Substitutions in a minibinder directed at Erysipelothrix MsrA

The surface that the binder covers on its target, peptide methionine sulfoxide reductase MsrA from Erysipelothrix, consists mostly of glycine-rich loops, with a few helix and strand residues alongside. The binder is a 63-residue minibinder. All structures and binding outcomes described here are computed predictions, and none has been measured experimentally.

Target sequence: MMSNTTQKIYLAGGCFWGVEEYFRRLKGTVNTKVGYANGIRDGVSYRDVCSGTTGHTETVELVYDPTILPLNAIIDHLFRIIDPTSINRQGNDIGTQYRTGIYYTDDNDRNIIEATIATLASSIDGPLAVEVQALENFTIAEDEHQLYLNVNPGGYCHVDFSVANADELKDNYIK

Starting binder sequence: RERRWLKAAKRLGLKREDYERALRIYERIEREYPGAIIIWEGEELTFEEARERYREYEEYLRQ

The two are predicted to dock like this:
């Protein structure tokens, strides 16, 4: 009998290096992979996506334990590290591949995502620009992109890791 | 000299179904976020400019 202790959600919030590292540090994260989501097709490369002609987002596949890190908390975390009103950019990363989104594979997740966003939106000025839709395709990115900031701690990052509270972080990241 | 976006389209081998799907993605973005700027090979485009580029690419393929 397979355990139902893990779930998947796909998160786009700008350059996937910083987004992956942020979520990888959280208690309840089981695994992360970075890739390209919801563009014209599967099997695209980093160069293809960076052309801007394919419609893909840079996206993190997050595998999580919902008894430790529930989906509504994941959405809250995403909103801490993005400008949720930004269109086709985050920080210094400009392009359609850097648009923000939450892509689900379980239709039941859509209701939780939308309810959580509605709550968060009450404190945000301006229209939100966070996509909420089913995952239609996901191409795992090249190996050199996986765990990039874990391997290269001084690498480019648009994310402020200090917005996670100590009690939300895995023990080796508590300071 | 050939523009970078056209080189990218040729490299990808974009077919009618590919660019029609890309246009649907961008049309949704423009509909949901009016005035959104699309970035192709470092160039900022309106949705209409992006649509025109796919029209130009389609014409290129017919030649």
């Amino acid at each position: 009998m397979m355990s139902n202790t893990t779930q998947k959600i796909y998160l786009a919030g700008g350059c996937f290096w910083g987004v992956e590292e942020y979520f990888r540090r959280l208690k309840g994260t089981v695994n992360t992979k970075v890739g390209y989501a919801n563009g014209i097709r599967d099997g695209v490369s980093y160069r293809d996506v960076c052309s801007g002609t394919t419609g893909h987002t840079e996206t993190v596949e997050l595998v999580y334990d919902p008894t430790i890190l529930p989906l509504n908390a994941i959405i809250d975390h995403l909103f801490r590290i993005i400008d949720p009103t930004s269109i086709n950019r985050q920080g210094n990363d400009i392009g359609t591949q850097y648009r923000t989104g939450i892509y689900y594979t379980d239709d039941n997740d859509r209701n939780i995502i939308e309810a959580t966003i509605a709550t968060l939106a009450s404190s945000i000025d301006g229209p939100l620009a966070v996509e909420v839709q089913a995952l239609e395709n996901f191409t795992i990115a090249e190996d050199e992109h996986q765990l990039y900031l874990n391997v290269n701690p001084g690498g480019y990052c648009h994310v402020d890791f200090s917005v996670a509270n100590a009690d939300e972080l895995k023990d080796n990241y508590i300071k | 000299r050939e523009r970078r976006w056209l080189k990218a389209a040729k490299r990808l081998g974009l077919k009618r179904e590919d660019y029609e799907r890309a246009l649907r993605i961008y049309e949704r973005i423009e509909r949901e976020y009016p005035g959104a700027i699309i970035i192709w090979e470092g160039e900022e485009l309106t949705f209409e400019e992006a649509r025109e580029r796919y029209r130009e690419y389609e014409e290129y393929l017919r030649q």

Each variant is made from the best design so far and compared with it. Substituted residues always belong to the binder, and their partners across the interface are marked as the target's.

1. Ala22 to Trp and Ile25 to Gln both alter helix 2, where Ala22 grazes target Ile40 and Thr53, and Ile25 rests on target Gly39 and Gly55. The calculation strongly disfavors the variant and finds no reliable binding mode. The indole may be too large for the space, or glutamine too polar for the glycine patch.

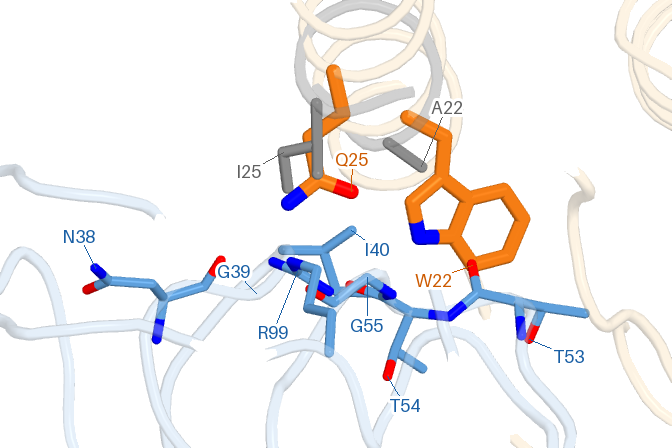
Ile25 to Gln and Ala22 to Trp, overlaid on the earlier pose, with old side chains gray, new ones orange and target residues, including Gly39, Ile40, Thr53 and Gly55, blue. In every panel, a dashed line is a polar contact in that particular model; the text counts only contacts that most of the models share.

2. This variant combines Ala22 to Gln, Arg28 to Lys and Tyr33 to Trp. Ala22 lies near target Ile40 and Thr53, Arg28 in helix 2 pairs with target Glu131, and loop residue Tyr33 lies against target Ile87 and Ala129. The combination is disfavored. Gln22 hydrogen bonds to the target Thr53 backbone, Lys28 keeps the salt bridge, and Trp33 extends to target Val130 and Glu131. Binder Tyr54 loses its own bond to target Thr53, so glutamine may merely displace an existing partner.

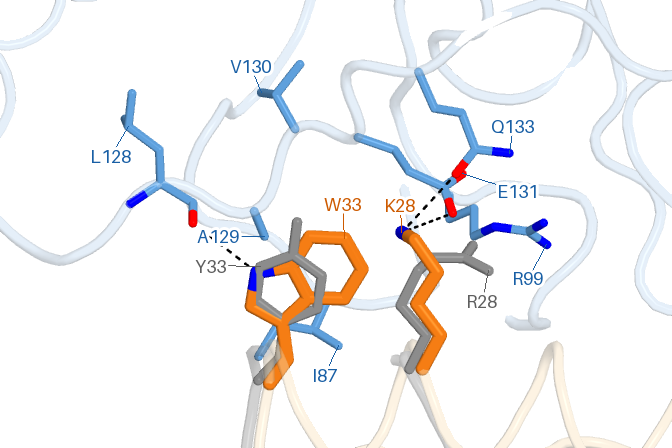
Tyr33 to Trp and Arg28 to Lys, with target Ile87, Ala129, Glu131 and Gln133.

3. Leu12 to Trp replaces a helix 1 residue that contacts target Asp48 and Thr54 and bonds through its backbone to target Arg41. Arg28 to Phe replaces the partner of target Glu131. The pair is heavily disfavored, and the binder cannot be placed with confidence. Crowding at position 12 and loss of the salt bridge are both plausible causes.

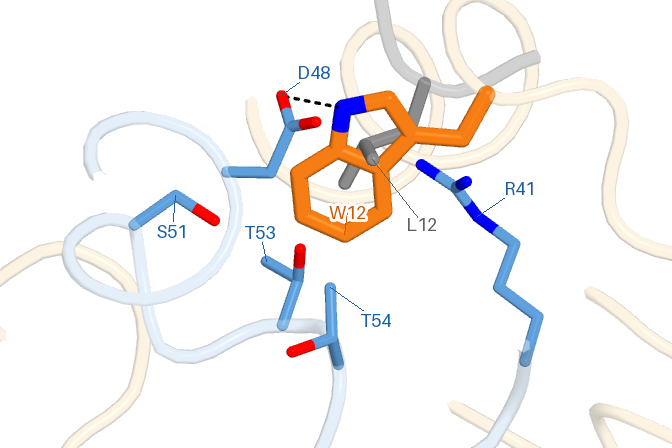
Leu12 to Trp, with target Arg41, Asp48 and Thr54.

4. Gly13 to Glu changes a loop residue with no stable target contact, and Ile29 to Leu changes a helix 2 residue lying against target Arg99. The calculation favors this variant, and both substitutions are carried forward. Leu29 meets the same arginine and Glu13 finds no lasting partner, so the contacts do not explain the gain.

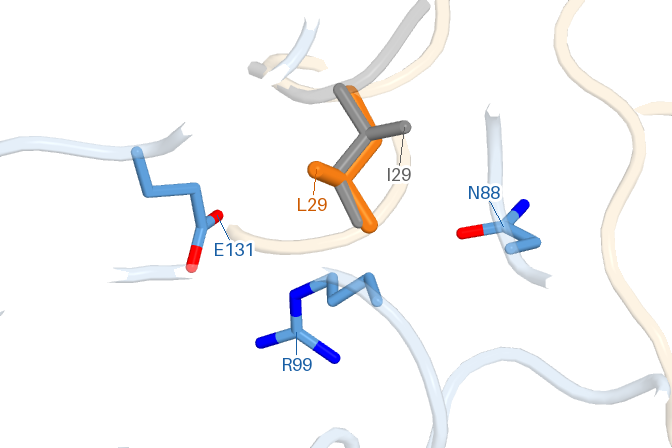
Ile29 to Leu, with target Asn88, Arg99 and Glu131.

5. Asp18 to Ser accompanies Tyr33 to His. Asp18, in helix 2, touches target Ile40 and forms a salt bridge with target Arg41, while Tyr33 covers target Ile87 and Ala129. The result is strongly disfavored, with no dependable pose. Serine cannot supply the charge, and histidine probably covers the nonpolar patch less well.

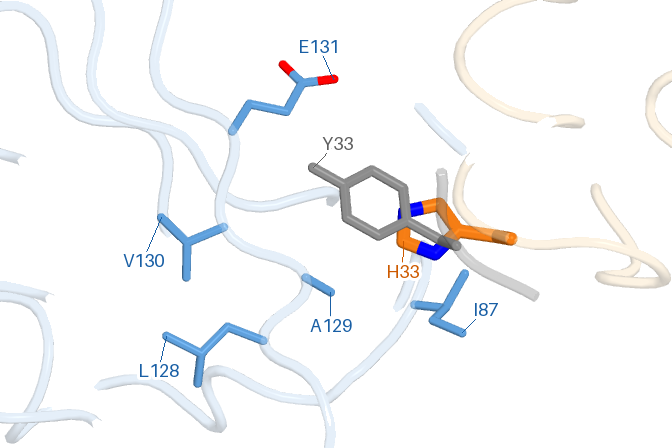
Tyr33 to His, with target Ile87, Leu128 and Ala129.

6. Ala8 to Glu and Arg11 to Leu fall in helix 1. Ala8 brushes target Ser51 and Thr53, and Arg11 lies along target Arg47, despite their like charge, while pairing with target Asp48. The calculation disfavors the variant by a wide margin and leaves its placement uncertain. Adding an acid and removing a base near target Asp48 may spoil the charge balance.

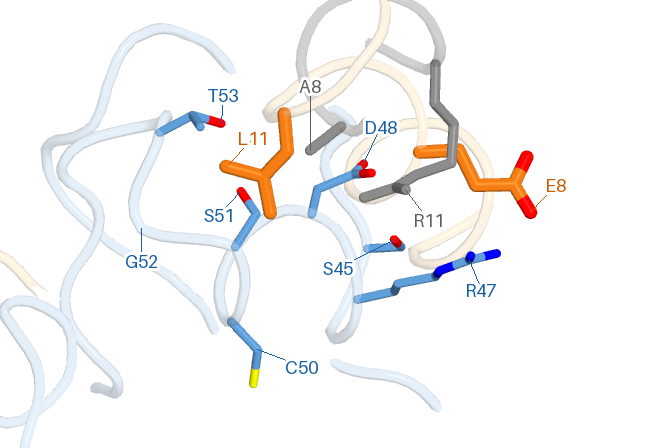
Arg11 to Leu and Ala8 to Glu, overlaid on the earlier pose, with target Arg47, Asp48, Ser51 and Thr53.

7. Trp5 to Thr, Arg11 to Asp and Ile25 to Leu come together. Trp5 in helix 1 just reaches target Thr53, Arg11 engages target Arg47 and Asp48, and Ile25 covers target Gly39 and Gly55. This set is disfavored. Leu25 keeps both glycines and adds target Ile40, but Thr5 and Asp11 make no stable contact, and binder Tyr26 loses its bond to target Gly52. These losses appear to outweigh the added packing.

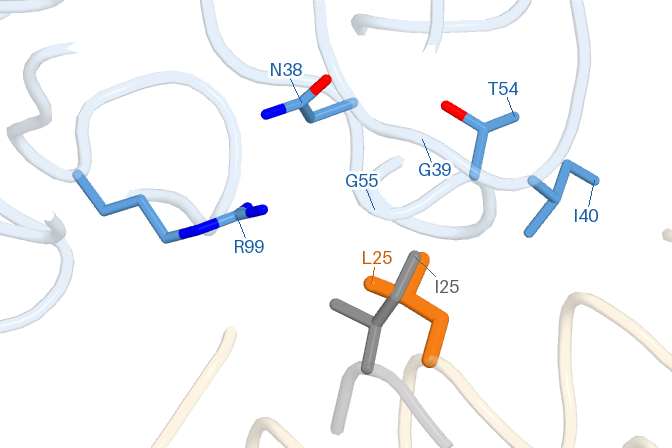
Ile25 to Leu, with target Gly39, Ile40 and Gly55.

8. Arg21 to Lys is paired with Tyr33 to Arg. From helix 2, Arg21 bonds to the target Gly39 backbone, touches target Ile40 and pairs with target Glu136; Tyr33 sits on target Ile87 and Ala129. The calculation disfavors the pair. Lys21 retains the salt bridge without the backbone bond, and Arg33 bonds to the target Leu128 backbone but leaves target Ile87. That nonpolar side chain likely suits an aromatic partner better.

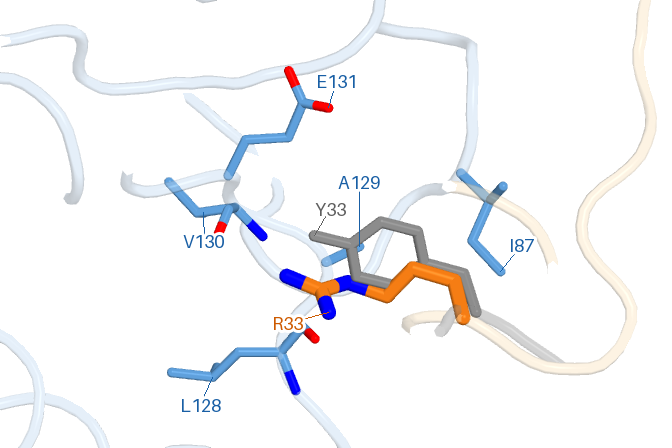
Tyr33 to Arg, with target Ile87, Leu128 and Ala129.

9. Leu12 to Ala and Ile37 to Val shorten two side chains. Leu12 contacts target Arg41, Asp48 and Thr54, and loop residue Ile37 bonds through its backbone to target Asn88. The variant is favored and becomes the best design so far. Ala12 gives up target Thr54, but the backbone bonds at both positions persist, which suggests that neither needs a large side chain.

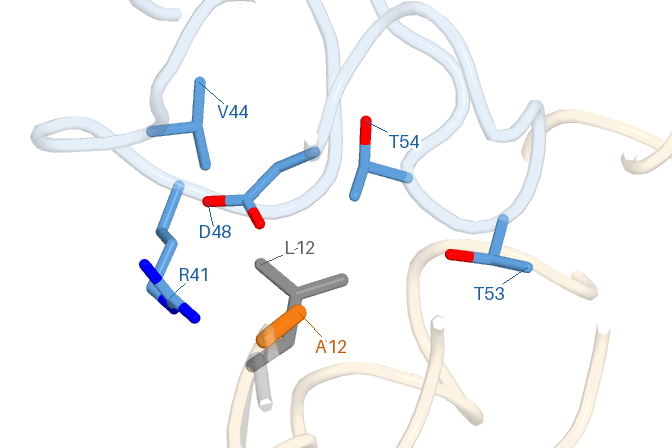
Leu12 to Ala, with target Arg41, Asp48 and Thr54.

10. Helix 2 receives Ala22 to Pro, Tyr26 to Ser and Leu29 to Met. Ala22 skims target Ile40 and Thr53, Tyr26 bonds to the backbone of target Gly52 and Gly55, and Leu29 meets target Arg99. Strongly disfavored, the variant has no well-defined pose. Proline probably distorts the helix, and serine would leave a gap where the ring sits.

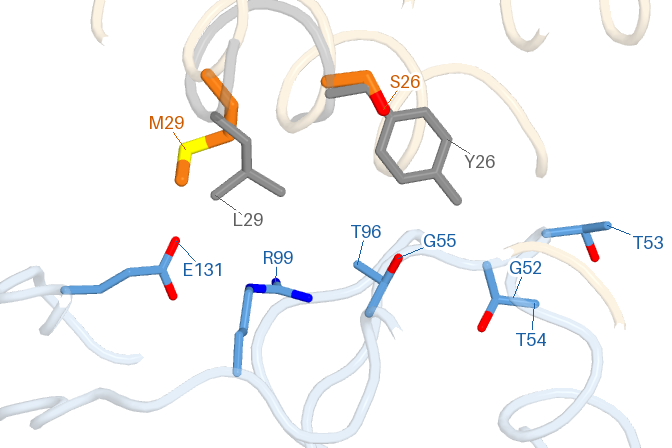
Tyr26 to Ser and Leu29 to Met, overlaid on the earlier pose, with target Gly52, Gly55 and Arg99.

11. Ala36 to Val, Ile39 to Met and Glu41 to Arg alter the binder's strand and flanking loops. Ala36 lightly touches target Ile87, Ile39 contacts target Ile94, Gly95 and Thr96, and Glu41 shares a backbone hydrogen bond with target Ser51. The calculation heavily disfavors the set and yields no trustworthy complex. The larger side chains may prevent the two backbones from approaching closely.

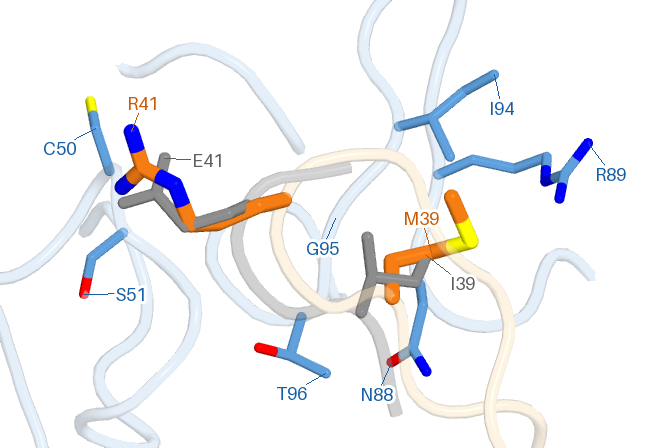
Ile39 to Met and Glu41 to Arg, with target Ser51, Ile94, Gly95 and Thr96.

12. Arg11 to Asp is combined with Leu14 to Thr. Arg11 lies against target Arg47, and loop residue Leu14 grazes target Ile40 and Thr53. This variant is strongly disfavored. Neither new residue holds a contact, binder Ala12 loses its bond to target Arg41, and binder Tyr26 loses target Gly55. These wider losses suggest that the binder shifts on the surface.

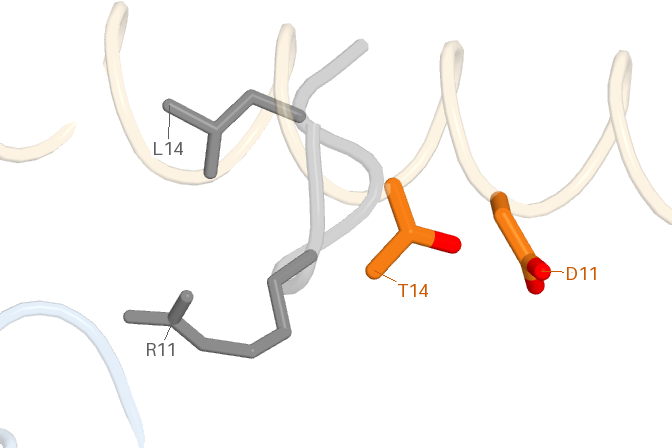
Arg11 to Asp and Leu14 to Thr, with the old binder overlaid on the new pose and no target residue near enough to draw.

13. Glu13 to Asp and Leu14 to Ala change the loop after helix 1, where Glu13 is marginally in contact with target Arg41, and Leu14 with target Ile40 and Thr53. The pair is disfavored by a large margin, and no reliable pose emerges. Such light contacts hardly explain this, although Leu14 may also support the binder's own fold.

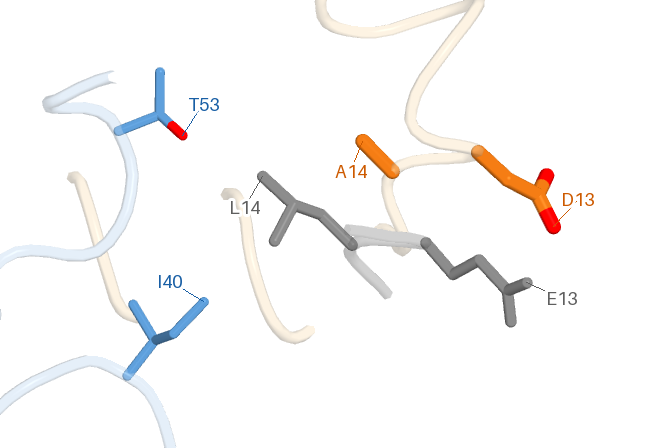
Leu14 to Ala and Glu13 to Asp, with target Ile40 and Thr53.

14. The substitutions are Ala9 to Leu in helix 1, Ile38 to Leu in the strand and Phe47 to Ile in helix 3. Ile38 brushes target Thr96, while the other two have no steady partner. The calculation favors the set, and all three are retained. Leu9 now reaches target Thr53, binder Leu14 settles against target Ile40, and binder Tyr26 gains a bond to the target Thr53 backbone. Closer packing here is a likely reason, though Leu38 and Ile47 could act through the fold.

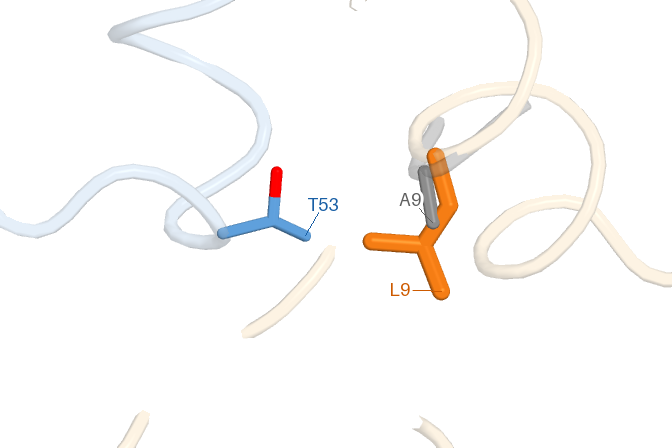
Ala9 to Leu, with target Thr53.

15. Arg11 to Lys and Arg21 to Met replace two arginines. In this design, Arg11 touches target Arg47 and pairs with target Asp48, and Arg21 lies on target Ile40 and bonds to its backbone. The outcome is strongly disfavored. Both replacements keep the packing but lose the polar interaction, and binder Leu14 and Tyr33 also shed contacts. Arginine's broad hydrogen-bonding group may matter at either site.

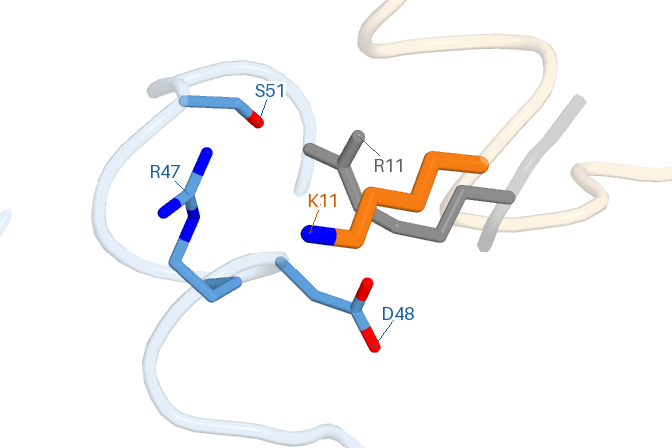
Arg11 to Lys, with target Arg47, Asp48 and Ser51.

16. Leu9 to Ala, Ala12 to Leu and Leu29 to Ile restore three starting residues. Leu9 contacts target Thr53, Ala12 target Arg41 and Asp48, and Leu29 target Arg99. The calculation heavily disfavors the reversal. Leu12 regains target Thr54 and Ile29 keeps its partner, but Ala9 loses contact and binder Leu14 leaves target Ile40. This fits a role for packing at positions 9 and 14 without isolating it.

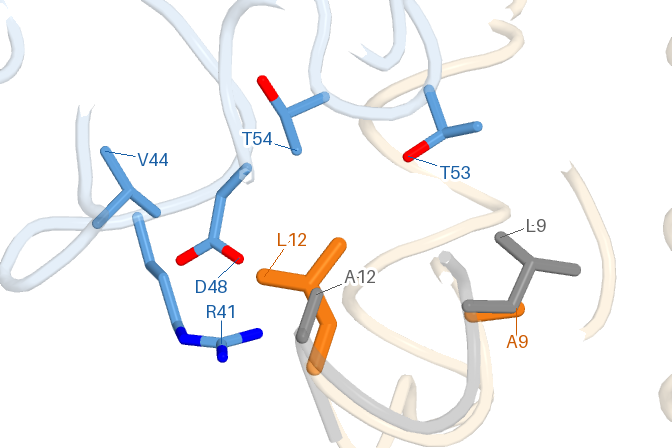
Ala12 to Leu and Leu9 to Ala, with target Asp48, Thr53 and Thr54.

17. Leu38 to Ala shortens a strand residue that skims target Thr96, and Glu41 to Ala shortens the loop residue lying against target Ser51. The variant is strongly disfavored. Ala41 keeps the backbone bond to that serine but loses the packing, Ala38 remains peripheral, and binder Tyr26 and Ile39 each lose contacts. The longer side chains may help seat the strand and its neighbors.

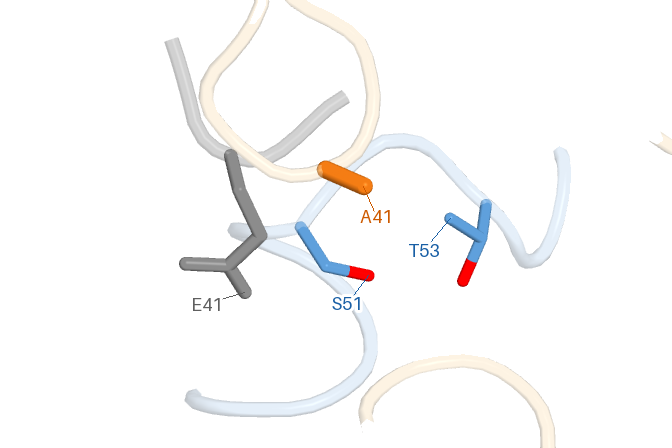
Glu41 to Ala, with target Ser51 and Thr53.

18. Tyr26 to Phe is made with Val37 to Ala. Tyr26 hydrogen bonds to the backbone of target Gly52, Thr53 and Gly55, while Val37 only just touches target Asn88. The calculation favors the pair, and both are carried forward. Phe26 lies against target Thr53, Gly55 and Thr96, and Ala37 stays in light contact. The ring may matter more than the hydroxyl, whose bonds might not repay the cost of removing it from water.

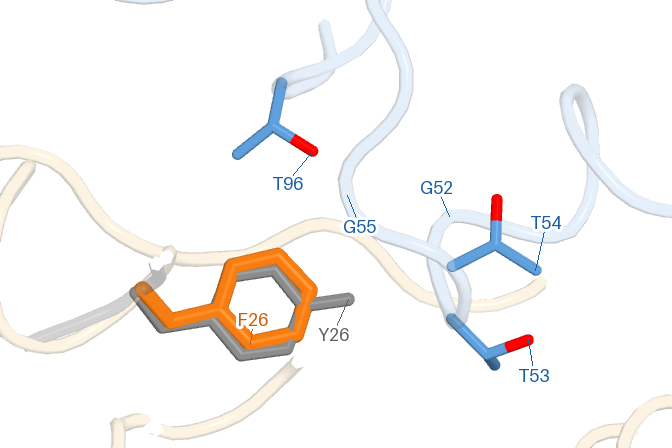
Tyr26 to Phe, with target Gly52, Thr53, Gly55 and Thr96.

19. Arg11 to Lys is combined with Asp18 to Asn. Arg11 rests on target Arg47, and Asp18 touches target Ile40 and pairs with target Arg41. The variant is heavily disfavored and cannot be positioned reliably. Asparagine keeps aspartate's shape without its charge, which points to the salt bridge, although Lys11 may contribute as well.

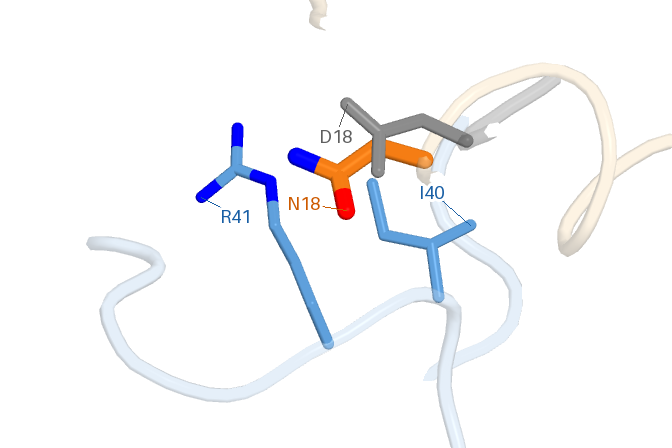
Asp18 to Asn, overlaid on the earlier pose, with target Ile40 and Arg41.

The best design overall is variant 18, which accumulates the substitutions of variants 4, 9, 14 and 18. The calculation strongly favors it over the starting design and predicts its interface with confidence.

Final binder sequence: RERRWLKALKRAELKREDYERALRIFERLEREYPGAALIWEGEELTIEEARERYREYEEYLRQ

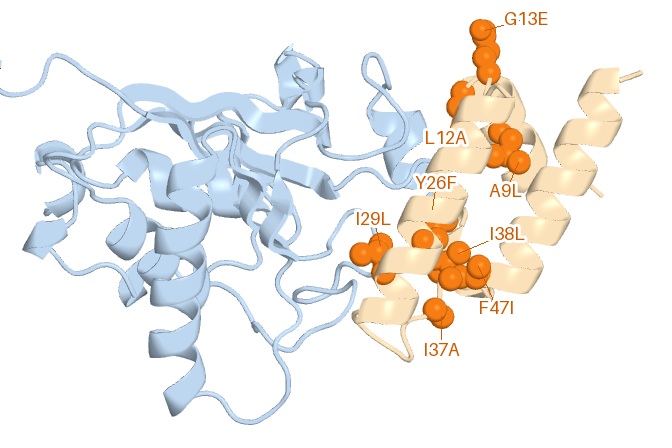
The final complex, with the target pale blue, the binder pale orange and side chains that differ from the start as orange spheres.

Because every variant changes several residues, the preferences at single positions remain inferences. The predictions favor nonpolar cover over the target loops around Ile40, Thr53 and Gly55, supplied by binder Leu9, Leu14, Ile25 and Phe26. Binder Leu29 and Tyr33 extend this cover to target Arg99, Ile87 and Ala129, while binder Ile39 and Glu41 sit against target Ile94 and Ser51, respectively. Binder Trp40 and Tyr54 bond to the target backbone at Gly52 and Thr53, but no variant tests them.

Around this packing, the predictions favor an acid at binder position 18 for target Arg41, a base at 28 for target Glu131, and arginine at 11 and 21. Alanine suffices at binder positions 12, 22 and 37. They disfavor variants that put bulk at 12 or 22, place proline in helix 2, remove those charges, or shorten Leu14, Leu38 and Glu41. Additional hydrogen bonds alone do not ensure better predicted binding on this surface, where a close fit appears to count for more.